The target is an aminoacyl-tRNA deacylase from Nocardioidaceae.

Target sequence: MNRVLQTLDAAGESYRVHTHPPIRGEADLHLTGLDWTTSVKTLAFGLPDGTVALVGVPGPSRVQYGAVARALGVSRSQLRPASADAVAALGMQPGGVSPVCADPGVVVLLDSSVPGMGSVYCGGGDPETTIELDAAALLRIAARPATADVIG

Starting minibinder sequence: MPTEEEKRRLKELYERAMEVHRRGIESGVISEEFRRVVEEFRRLYERLNGGGAEYLRRLLEKAMRTGDLNDAHDAVYNVNSTESYFARKHGVR

The predicted pose of the binder on its target:
Amino acid sequence: MNRVLQTLDAAGESYRVHTHPPIRGEADLHLTGLDWTTSVKTLAFGLPDGTVALVGVPGPSRVQYGAVARALGVSRSQLRPASADAVAALGMQPGGVSPVCADPGVVVLLDSSVPGMGSVYCGGGDPETTIELDAAALLRIAARPATADVIG
Amino acid sequence: MPTEEEKRRLKELYERAMEVHRRGIESGVISEEFRRVVEEFRRLYERLNGGGAEYLRRLLEKAMRTGDLNDAHDAVYNVNSTESYFARKHGVR
């Protein structure tokens, strides 16, 4: 079983699973048949202390890297894209990075608008899987939840 | 069939793309090195796979045109997904 799904089951949160052709970028979104304006896209960063930050923002929005750095208490020079190995250690694949994560070594940082979005789509751990759930559940699941204004 | 050396080289280019993007995040600027590394990845991938990197070409062009780190991130994300797909197809299934 996919670790994202195991996390959801263990947390007891309601969710739905959508299976679709692999999503490699925005051009493939139409293959899902899903409304990506109600999605949370997730950027994964590695921090100097070994923490991974999963930063969730509304799918149409643009991340402000300076704001992310400030919210995480680091400088811009200390933000790195998470390595493939770091993502794999969370049980995820590229193209399936998810904000669903209960690992104590991971901060789930959501843009302040995300928890109030209601039902959203997000990565499900691999490029063929999308999870539908209440956005507020992302904070309940996370071992290290945070919110901040990180879009512009 | 890609050789082990060719598989290793593609992964090395992916890792360099990640590092160059990190430096771009630090500096606020998308460098010509970013263009070079991602284009080298794209060309090698196309040779080994027999095509399939047109979308990555467009993402790279957009990133270099706009100078927006979000667009560079989209290109790197596609490099990451492309390398993962390649490894699954020709390596671990």
């Amino acid at each position: 079983m996919n670790r994202v799904l195991q996390t959801l089951d263990a947390a007891g949160e309601s969710y739905r699973v959508h299976t679709h052709p692999p999503i490699r970028g925005e051009a493939d979104l139409h293959l899902t048949g899903l409304d990506w304006t109600t999605s949370v896209k997730t950027l994964a960063f590695g921090l100097p202390d070994g923490t991974v930050a999963l930063v969730g923002v509304p799918g149409p929005s643009r991340v402000q890297y300076g704001a992310v750095a400030r919210a995480l208490g680091v400088s811009r020079s200390q933000l790195r894209p998470a390595s493939a190995d770091a993502v794999a250690a969370l049980g995820m694949q590229p193209g399936g990075v998810s904000p669903v994560c209960a690992d104590p070594g991971v901060v789930v940082l959501l843009d302040s608008s995300v928890p109030g979005m209601g039902s959203v789509y997000c990565g499900g751990g691999d490029p063929e899987t999308t999870i539908e759930l209440d956005a507020a559940a992302l904070l309940r699941i996370a071992a290290r939840p945070a919110t901040a204004d990180v879009i512009g | 069939m890609p050789t082990e050396e060719e598989k290793r080289r593609l992964k090395e280019l992916y890792e360099r793309a990640m590092e160059v993007h990190r430096r771009g995040i630090e500096s606020g600027v998308i460098s010509e090195e970013f263009r070079r590394v991602v284009e080298e990845f794209r060309r090698l991938y196309e040779r080994l796979n027999g095509g399939g990197a047109e979308y990555l070409r467009r993402l790279l062009e957009k990133a270099m045109r706009t100078g927006d780190l979000n667009d560079a991130h989209d290109a790197v994300y596609n490099v990451n997904s492309t390398e993962s797909y390649f490894a699954r197809k020709h390596g671990v299934r």

All structures and binding effects described here are inferred by computation, and none has been observed in an experiment.

The first design puts proline in place of Asp68, in the binder loop before helix 4, and is predicted to bind far worse. The aspartate forms a salt bridge with the target's Arg62, whereas the variant has no reliable pose. Proline removes the charge, but it may matter more that its ring restricts the backbone. The starting sequence remains the working design, on which each change is made and judged.

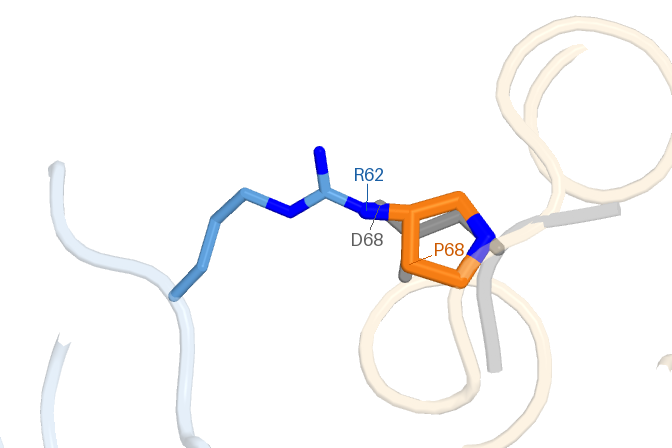
Proline in place of Asp68 near the target's Arg62, with the old side chain gray, the new one orange and target residues blue. Dashes in these pictures mark polar contacts in a single prediction; the text counts only contacts that most of the models share.

With glutamine in place of Ile25, in binder helix 1, predicted affinity falls sharply. The isoleucine lies against the target's Tyr65, Leu79 and Pro81, and its backbone hydrogen-bonds to Arg76. The variant cannot be placed with confidence, plausibly because a polar amide suits this hydrophobic patch poorly. Isoleucine stays.

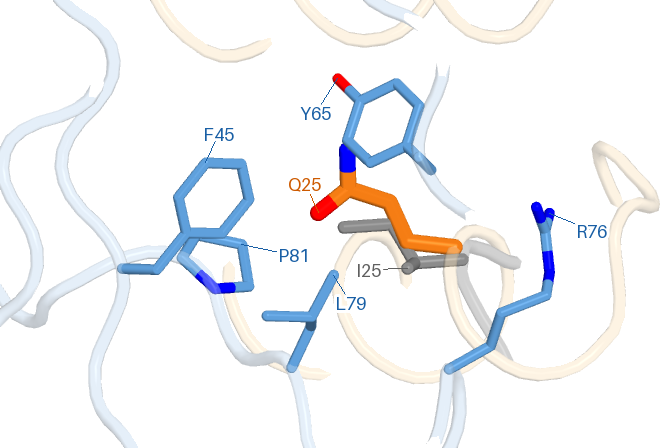
Glutamine in place of Ile25, laid onto the earlier pose, with the target's Phe45, Tyr65, Arg76, Leu79 and Pro81.

Valine in place of the neighboring Glu26 ranks worse. Both side chains touch the target's Ser77, so the contacts do not explain the decline. Valine's lack of charge or its weaker preference for helices could contribute, and the change is dropped.

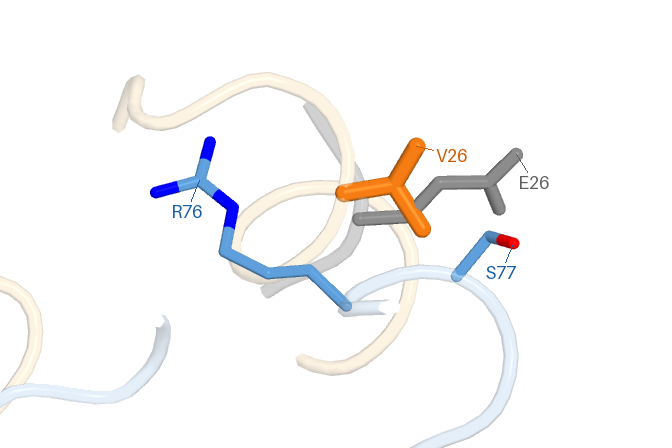
Valine in place of Glu26, with the target's Arg76 and Ser77.

A design with histidine in place of Arg22, in helix 1, and phenylalanine in place of Leu69, in helix 4, is expected to be a much weaker binder. The arginine rests on the target's Arg80 and Pro81, and the leucine on Tyr65. No dependable pose emerges to show which change is responsible, and neither is kept.

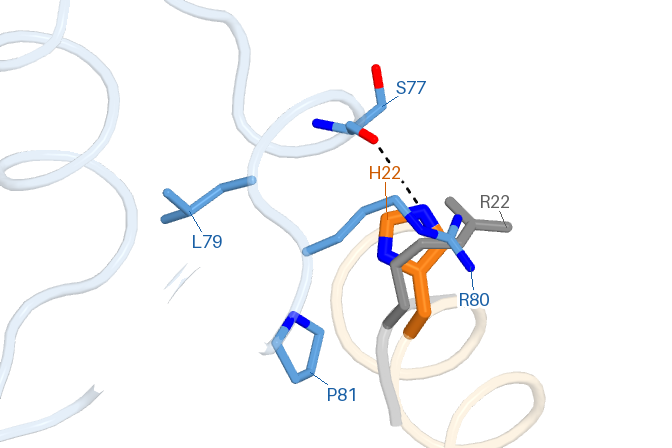
Histidine in place of Arg22, with the target's Ser77, Leu79, Arg80 and Pro81.

Glutamate in place of Gly28, in the loop after helix 1, together with leucine in place of Val76, in helix 4, outperforms the working design in silico. The glycine only grazes the target's Arg76, while glutamate lies against it and forms a salt bridge. Leucine reaches the target's Pro81, where the shorter valine has no lasting contact. Either the charge pairing or the added nonpolar contact could account for the gain, and both changes enter the working design.

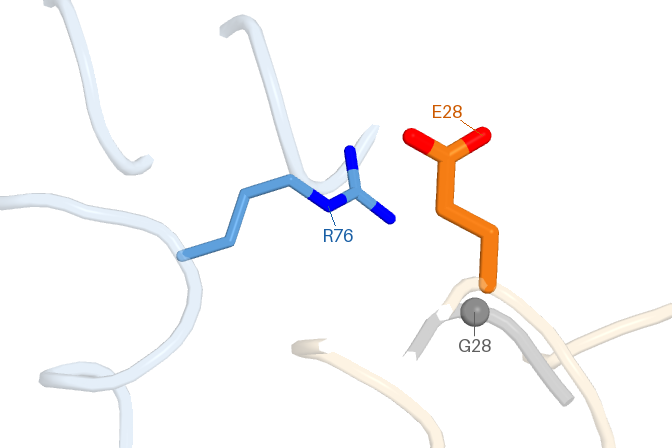
Glutamate in place of Gly28, with the target's Arg76.

Serine in place of Asp71, in helix 4, is predicted to bind worse. The aspartate's salt bridge to the target's Arg62 disappears, and the short, neutral serine finds no steady partner. Contacts gained by the binder's Asn70 and His73 apparently do not compensate, so aspartate is retained.

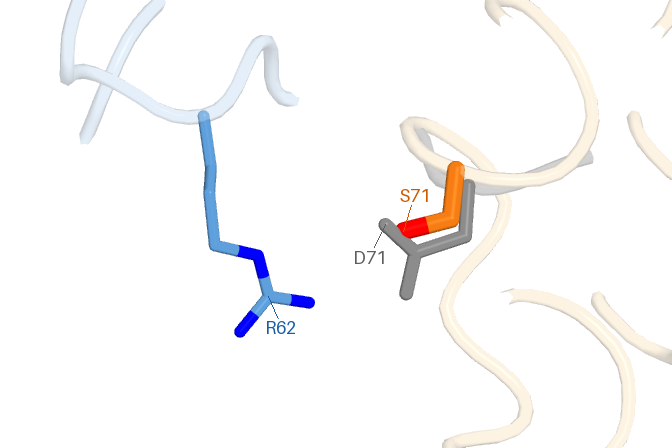
Serine in place of Asp71, with the target's Arg62.

Combining histidine in place of Arg22 with glutamate in place of Asp68 ranks worse. Histidine keeps a hydrogen bond to the backbone of the target's Ser77, replaces a like-charge encounter with Arg80 by a hydrogen bond, and touches Pro81. Glutamate, however, loses the salt bridge to Arg62, and the binder's His21 and Ile25 each lose a contact. The two effects cannot be separated, and the pair is set aside.

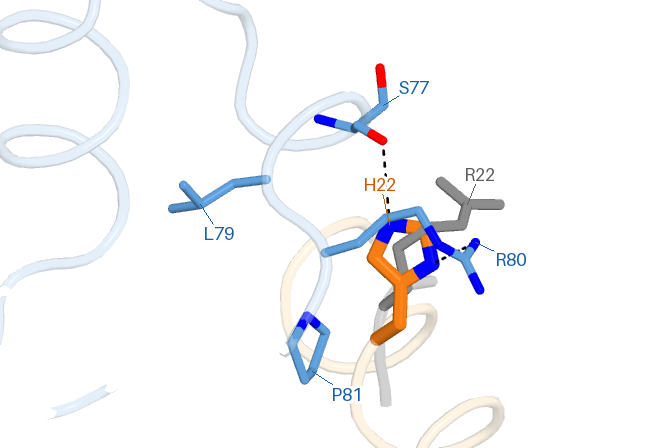
Histidine in place of Arg22, with the target's Ser77, Leu79, Arg80 and Pro81.

Predicted affinity falls with lysine in place of Ser84, late in helix 4. Serine sits against the target's Pro94, which lysine hardly brushes. A small residue probably fits this nonpolar ring better than a long, charged one, and serine stays.

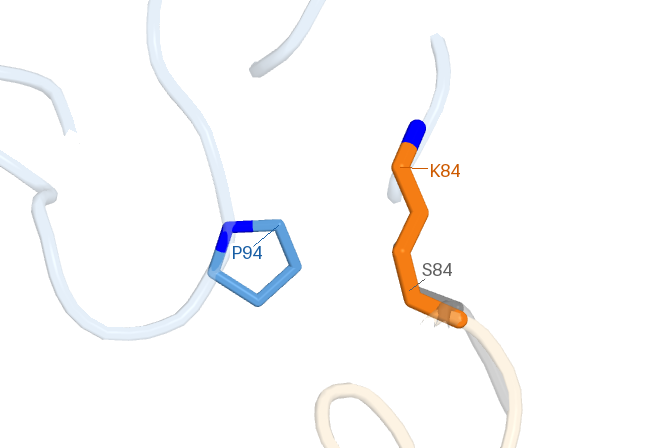
Lysine in place of Ser84, with the target's Pro94.

Tyrosine in place of Asn70 and methionine in place of Tyr77, both in helix 4, give a design that underperforms badly in silico. Asparagine touches the target's Arg62 and hydrogen-bonds to the Val63 backbone, while the new tyrosine lies on Lys41 and Leu43 instead. Methionine replaces neither the packing nor the hydrogen bond that Tyr77 makes with the target's Gly95. The pose shifts, and the loss of two backbone anchors is a plausible cause. Both changes are discarded.

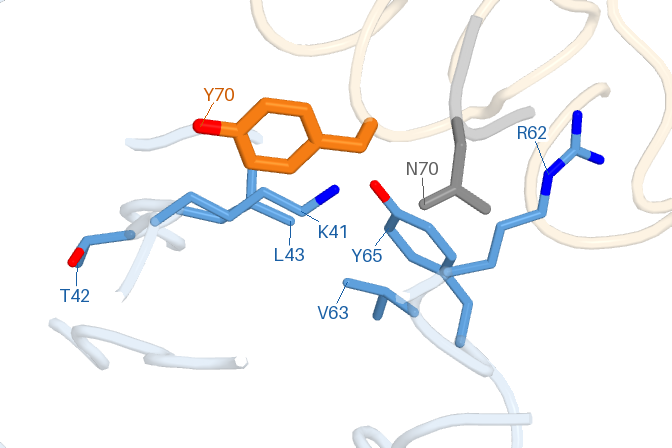
Tyrosine in place of Asn70, with the target's Lys41, Thr42, Leu43, Arg62, Val63 and Tyr65.

A design carrying lysine in place of Glu26 and threonine in place of Asp68 is predicted to bind much worse. The original residues meet the target's Ser77 and Arg62, respectively, but the variant has no trustworthy pose. Removing two acids and adding a base may be unfavorable opposite an arginine-rich surface, though neither change is isolated. Neither is adopted.

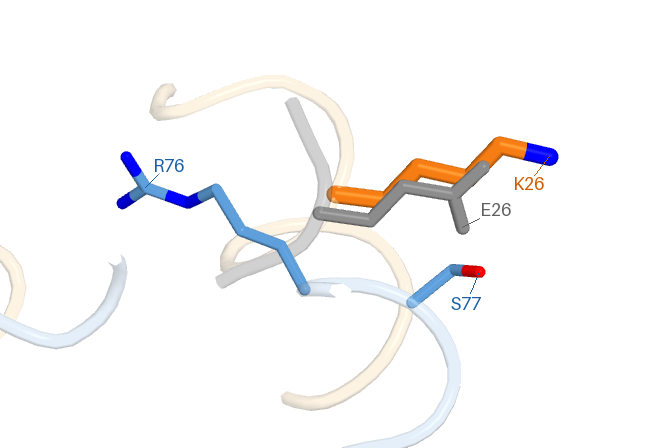
Lysine in place of Glu26, with the target's Arg76 and Ser77.

Serine in place of Glu26, with tryptophan in place of Glu28, ranks far worse. The two glutamates supply the contact with the target's Ser77 and the salt bridge to Arg76. With no well-defined pose for the variant, the effect of lost charge cannot be told from that of added bulk. The working design is unchanged.

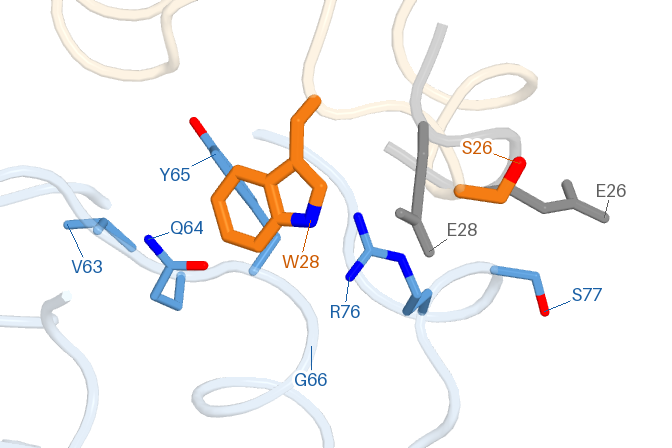
Tryptophan in place of Glu28 and serine in place of Glu26, laid onto the earlier pose, with the target's Val63, Gln64, Tyr65, Gly66, Arg76 and Ser77.

Tryptophan in place of Glu26, by itself, is expected to make a far weaker binder. It still touches the target's Ser77, but the binder loses contacts along helix 1: Glu19's salt bridge to Arg80, His21's contact with Pro81 and Ile25's with Leu79. Since small valine also ranks worse here, bulk is unlikely to be the whole explanation, and the acid itself may matter. Glutamate stays.

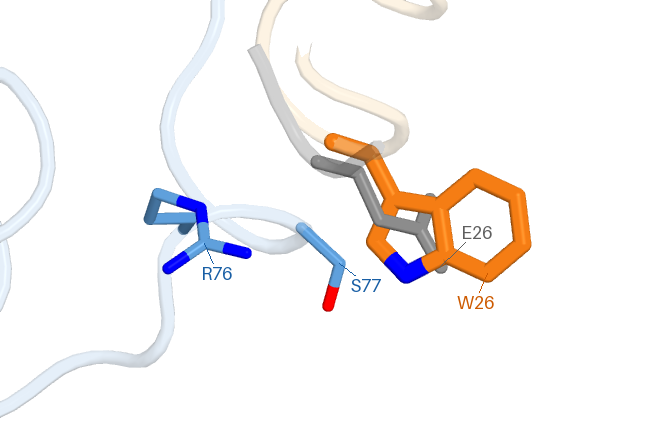
Tryptophan in place of Glu26, with the target's Arg76 and Ser77.

With phenylalanine in place of Asn70, predicted affinity falls. Like tyrosine, the ring settles on the target's Lys41 and Leu43, and the pose moves. A hydrogen bond forms from the binder's backbone to the target's Tyr65, but the one to Val63 is gone. This suggests that a compact amide suits the exposed target backbone better than an aromatic ring, and asparagine is kept.

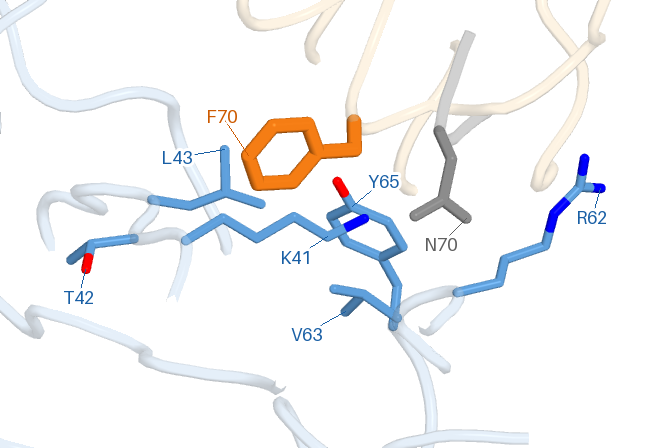
Phenylalanine in place of Asn70, with the target's Lys41, Thr42, Leu43, Arg62, Val63 and Tyr65.

Leucine in place of Met18, in helix 1, is predicted to bind better. Methionine touches the target's Pro81 and Ser83, and leucine only Pro81. The binder's Ile25 gains a contact with Pro81, but others are lost, so the contacts offer no clear explanation. The less flexible leucine may simply fit the proline ring well. It joins the working design.

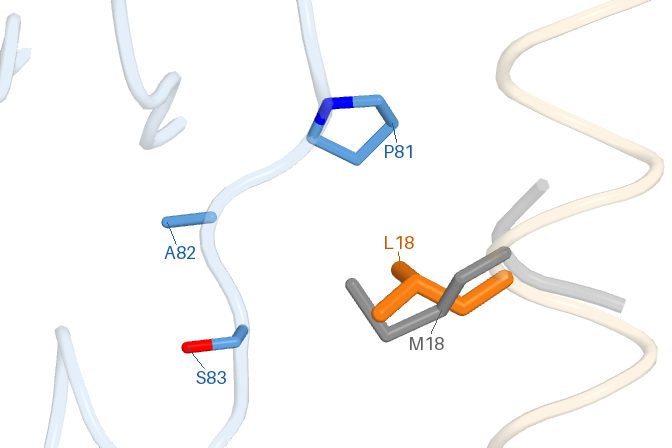
Leucine in place of Met18, with the target's Pro81, Ala82 and Ser83.

Methionine in place of Glu28, paired with phenylalanine in place of His73 in helix 4, ranks better. Methionine gives up the salt bridge to the target's Arg76 and makes no lasting contact. Whereas histidine touches Leu43, phenylalanine nestles among the target's Phe45, Tyr65, Leu79 and Pro81. The pose shifts, and the binder's Ile25 leaves Tyr65 and Pro81 and meets Ser77. Covering that hydrophobic patch with an aromatic ring is an attractive explanation, but neither change is tested alone. Both are carried forward.

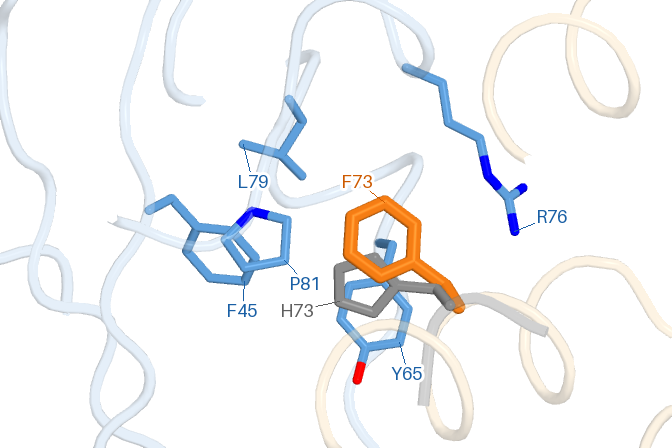
Phenylalanine in place of His73, with the old binder laid onto the new pose, beside the target's Phe45, Tyr65, Arg76, Leu79 and Pro81.

Glutamate in place of Asp68, now as a single change, outperforms the working design in silico. The salt bridge to the target's Arg62 is lost and nothing steady replaces it, so the contacts do not account for the gain. That bridge appears dispensable in this pose, where the binder's Asp71 and Asp74 also pair with Arg62. The same change ranks worse alongside histidine at position 22, so its effect may depend on the rest of the binder. Glutamate is adopted.

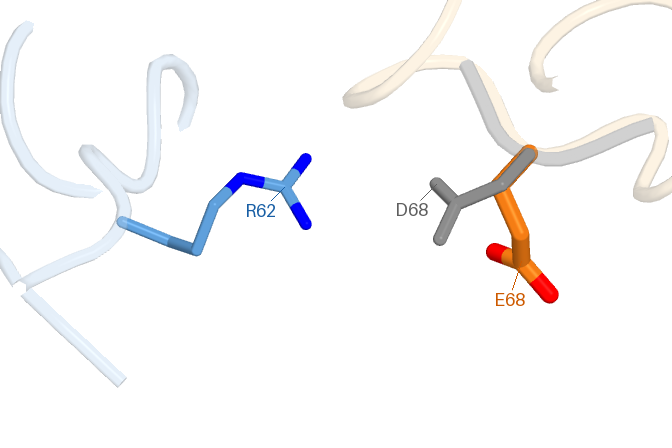
Glutamate in place of Asp68, with the target's Arg62.

Aspartate in place of Gly24, in helix 1, leaves predicted affinity about the same. Neither residue has a persistent target contact. The binder's Asp74 loses its salt bridge to the target's Arg62 without evident cost, and the change is not kept.

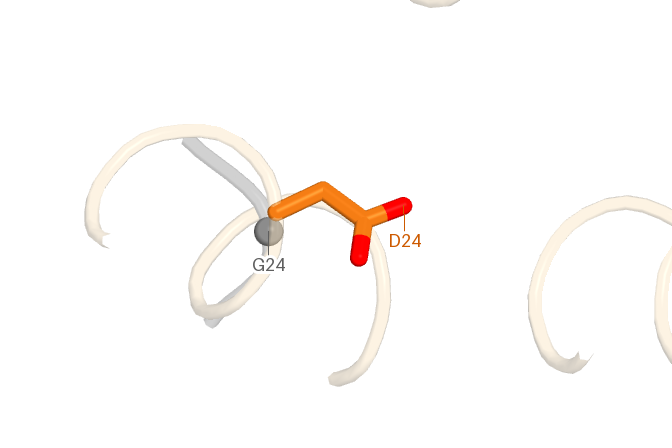
Aspartate in place of Gly24, with no target residue close enough to be drawn.

Aspartate in place of Gly24, combined with glutamate in place of Asn78 in helix 4, ranks about level with the working design. Position 24 again stays clear of the target. Asparagine has no steady partner in this pose, and glutamate just skims the target's Ala27, so neither acid finds a positive charge to pair with. Both changes are left out.

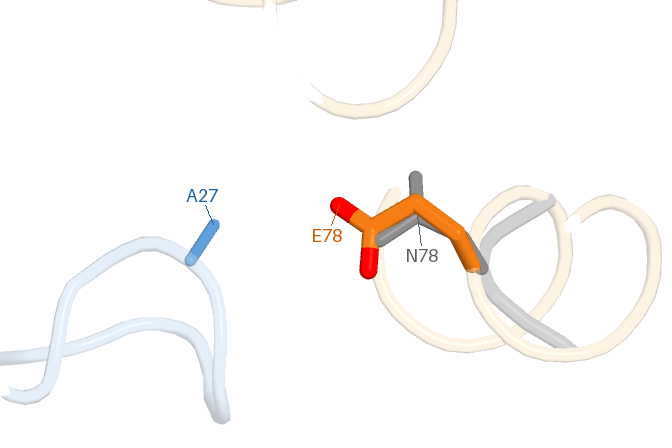
Glutamate in place of Asn78, with the target's Ala27.

The best design overall has leucine in place of Met18, methionine in place of Gly28, glutamate in place of Asp68, phenylalanine in place of His73 and leucine in place of Val76. It is predicted to bind far better than the starting sequence, and its interface is modelled with confidence.

Final sequence: MPTEEEKRRLKELYERALEVHRRGIESMVISEEFRRVVEEFRRLYERLNGGGAEYLRRLLEKAMRTGELNDAFDALYNVNSTESYFARKHGVR

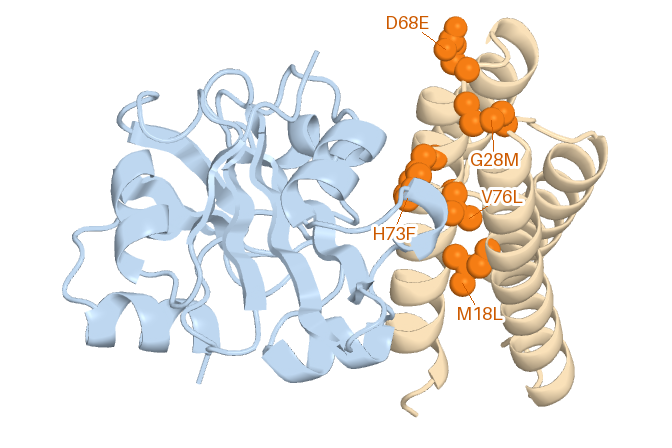
The whole final complex, with the target pale blue, the binder pale orange and side chains that differ from the start as orange spheres.

The predictions favor a binder that covers the target's hydrophobic patch of Phe45, Tyr65, Leu79 and Pro81. Helix 4 does most of this with aromatic residues at 73 and 77 and leucine at 76, while Leu18 from helix 1 also meets Pro81. Around that core, they favor an amide at binder position 70 for hydrogen bonds to the target's Val63 and Tyr65 backbone, and an acid at 71 opposite Arg62, supported by Asp74. Isoleucine at 25 and glutamate at 26 are preferred beside the target's Ser77, as is a small residue at 84 against Pro94.

The predictions disfavor glutamine at binder position 25, valine or tryptophan at 26, proline at 68, aromatic rings at 70, serine at 71 and lysine at 84. Acids at 24 and 78 bring no predicted benefit, and the salt bridges from 28 and 68 can be given up when the nonpolar core is well covered.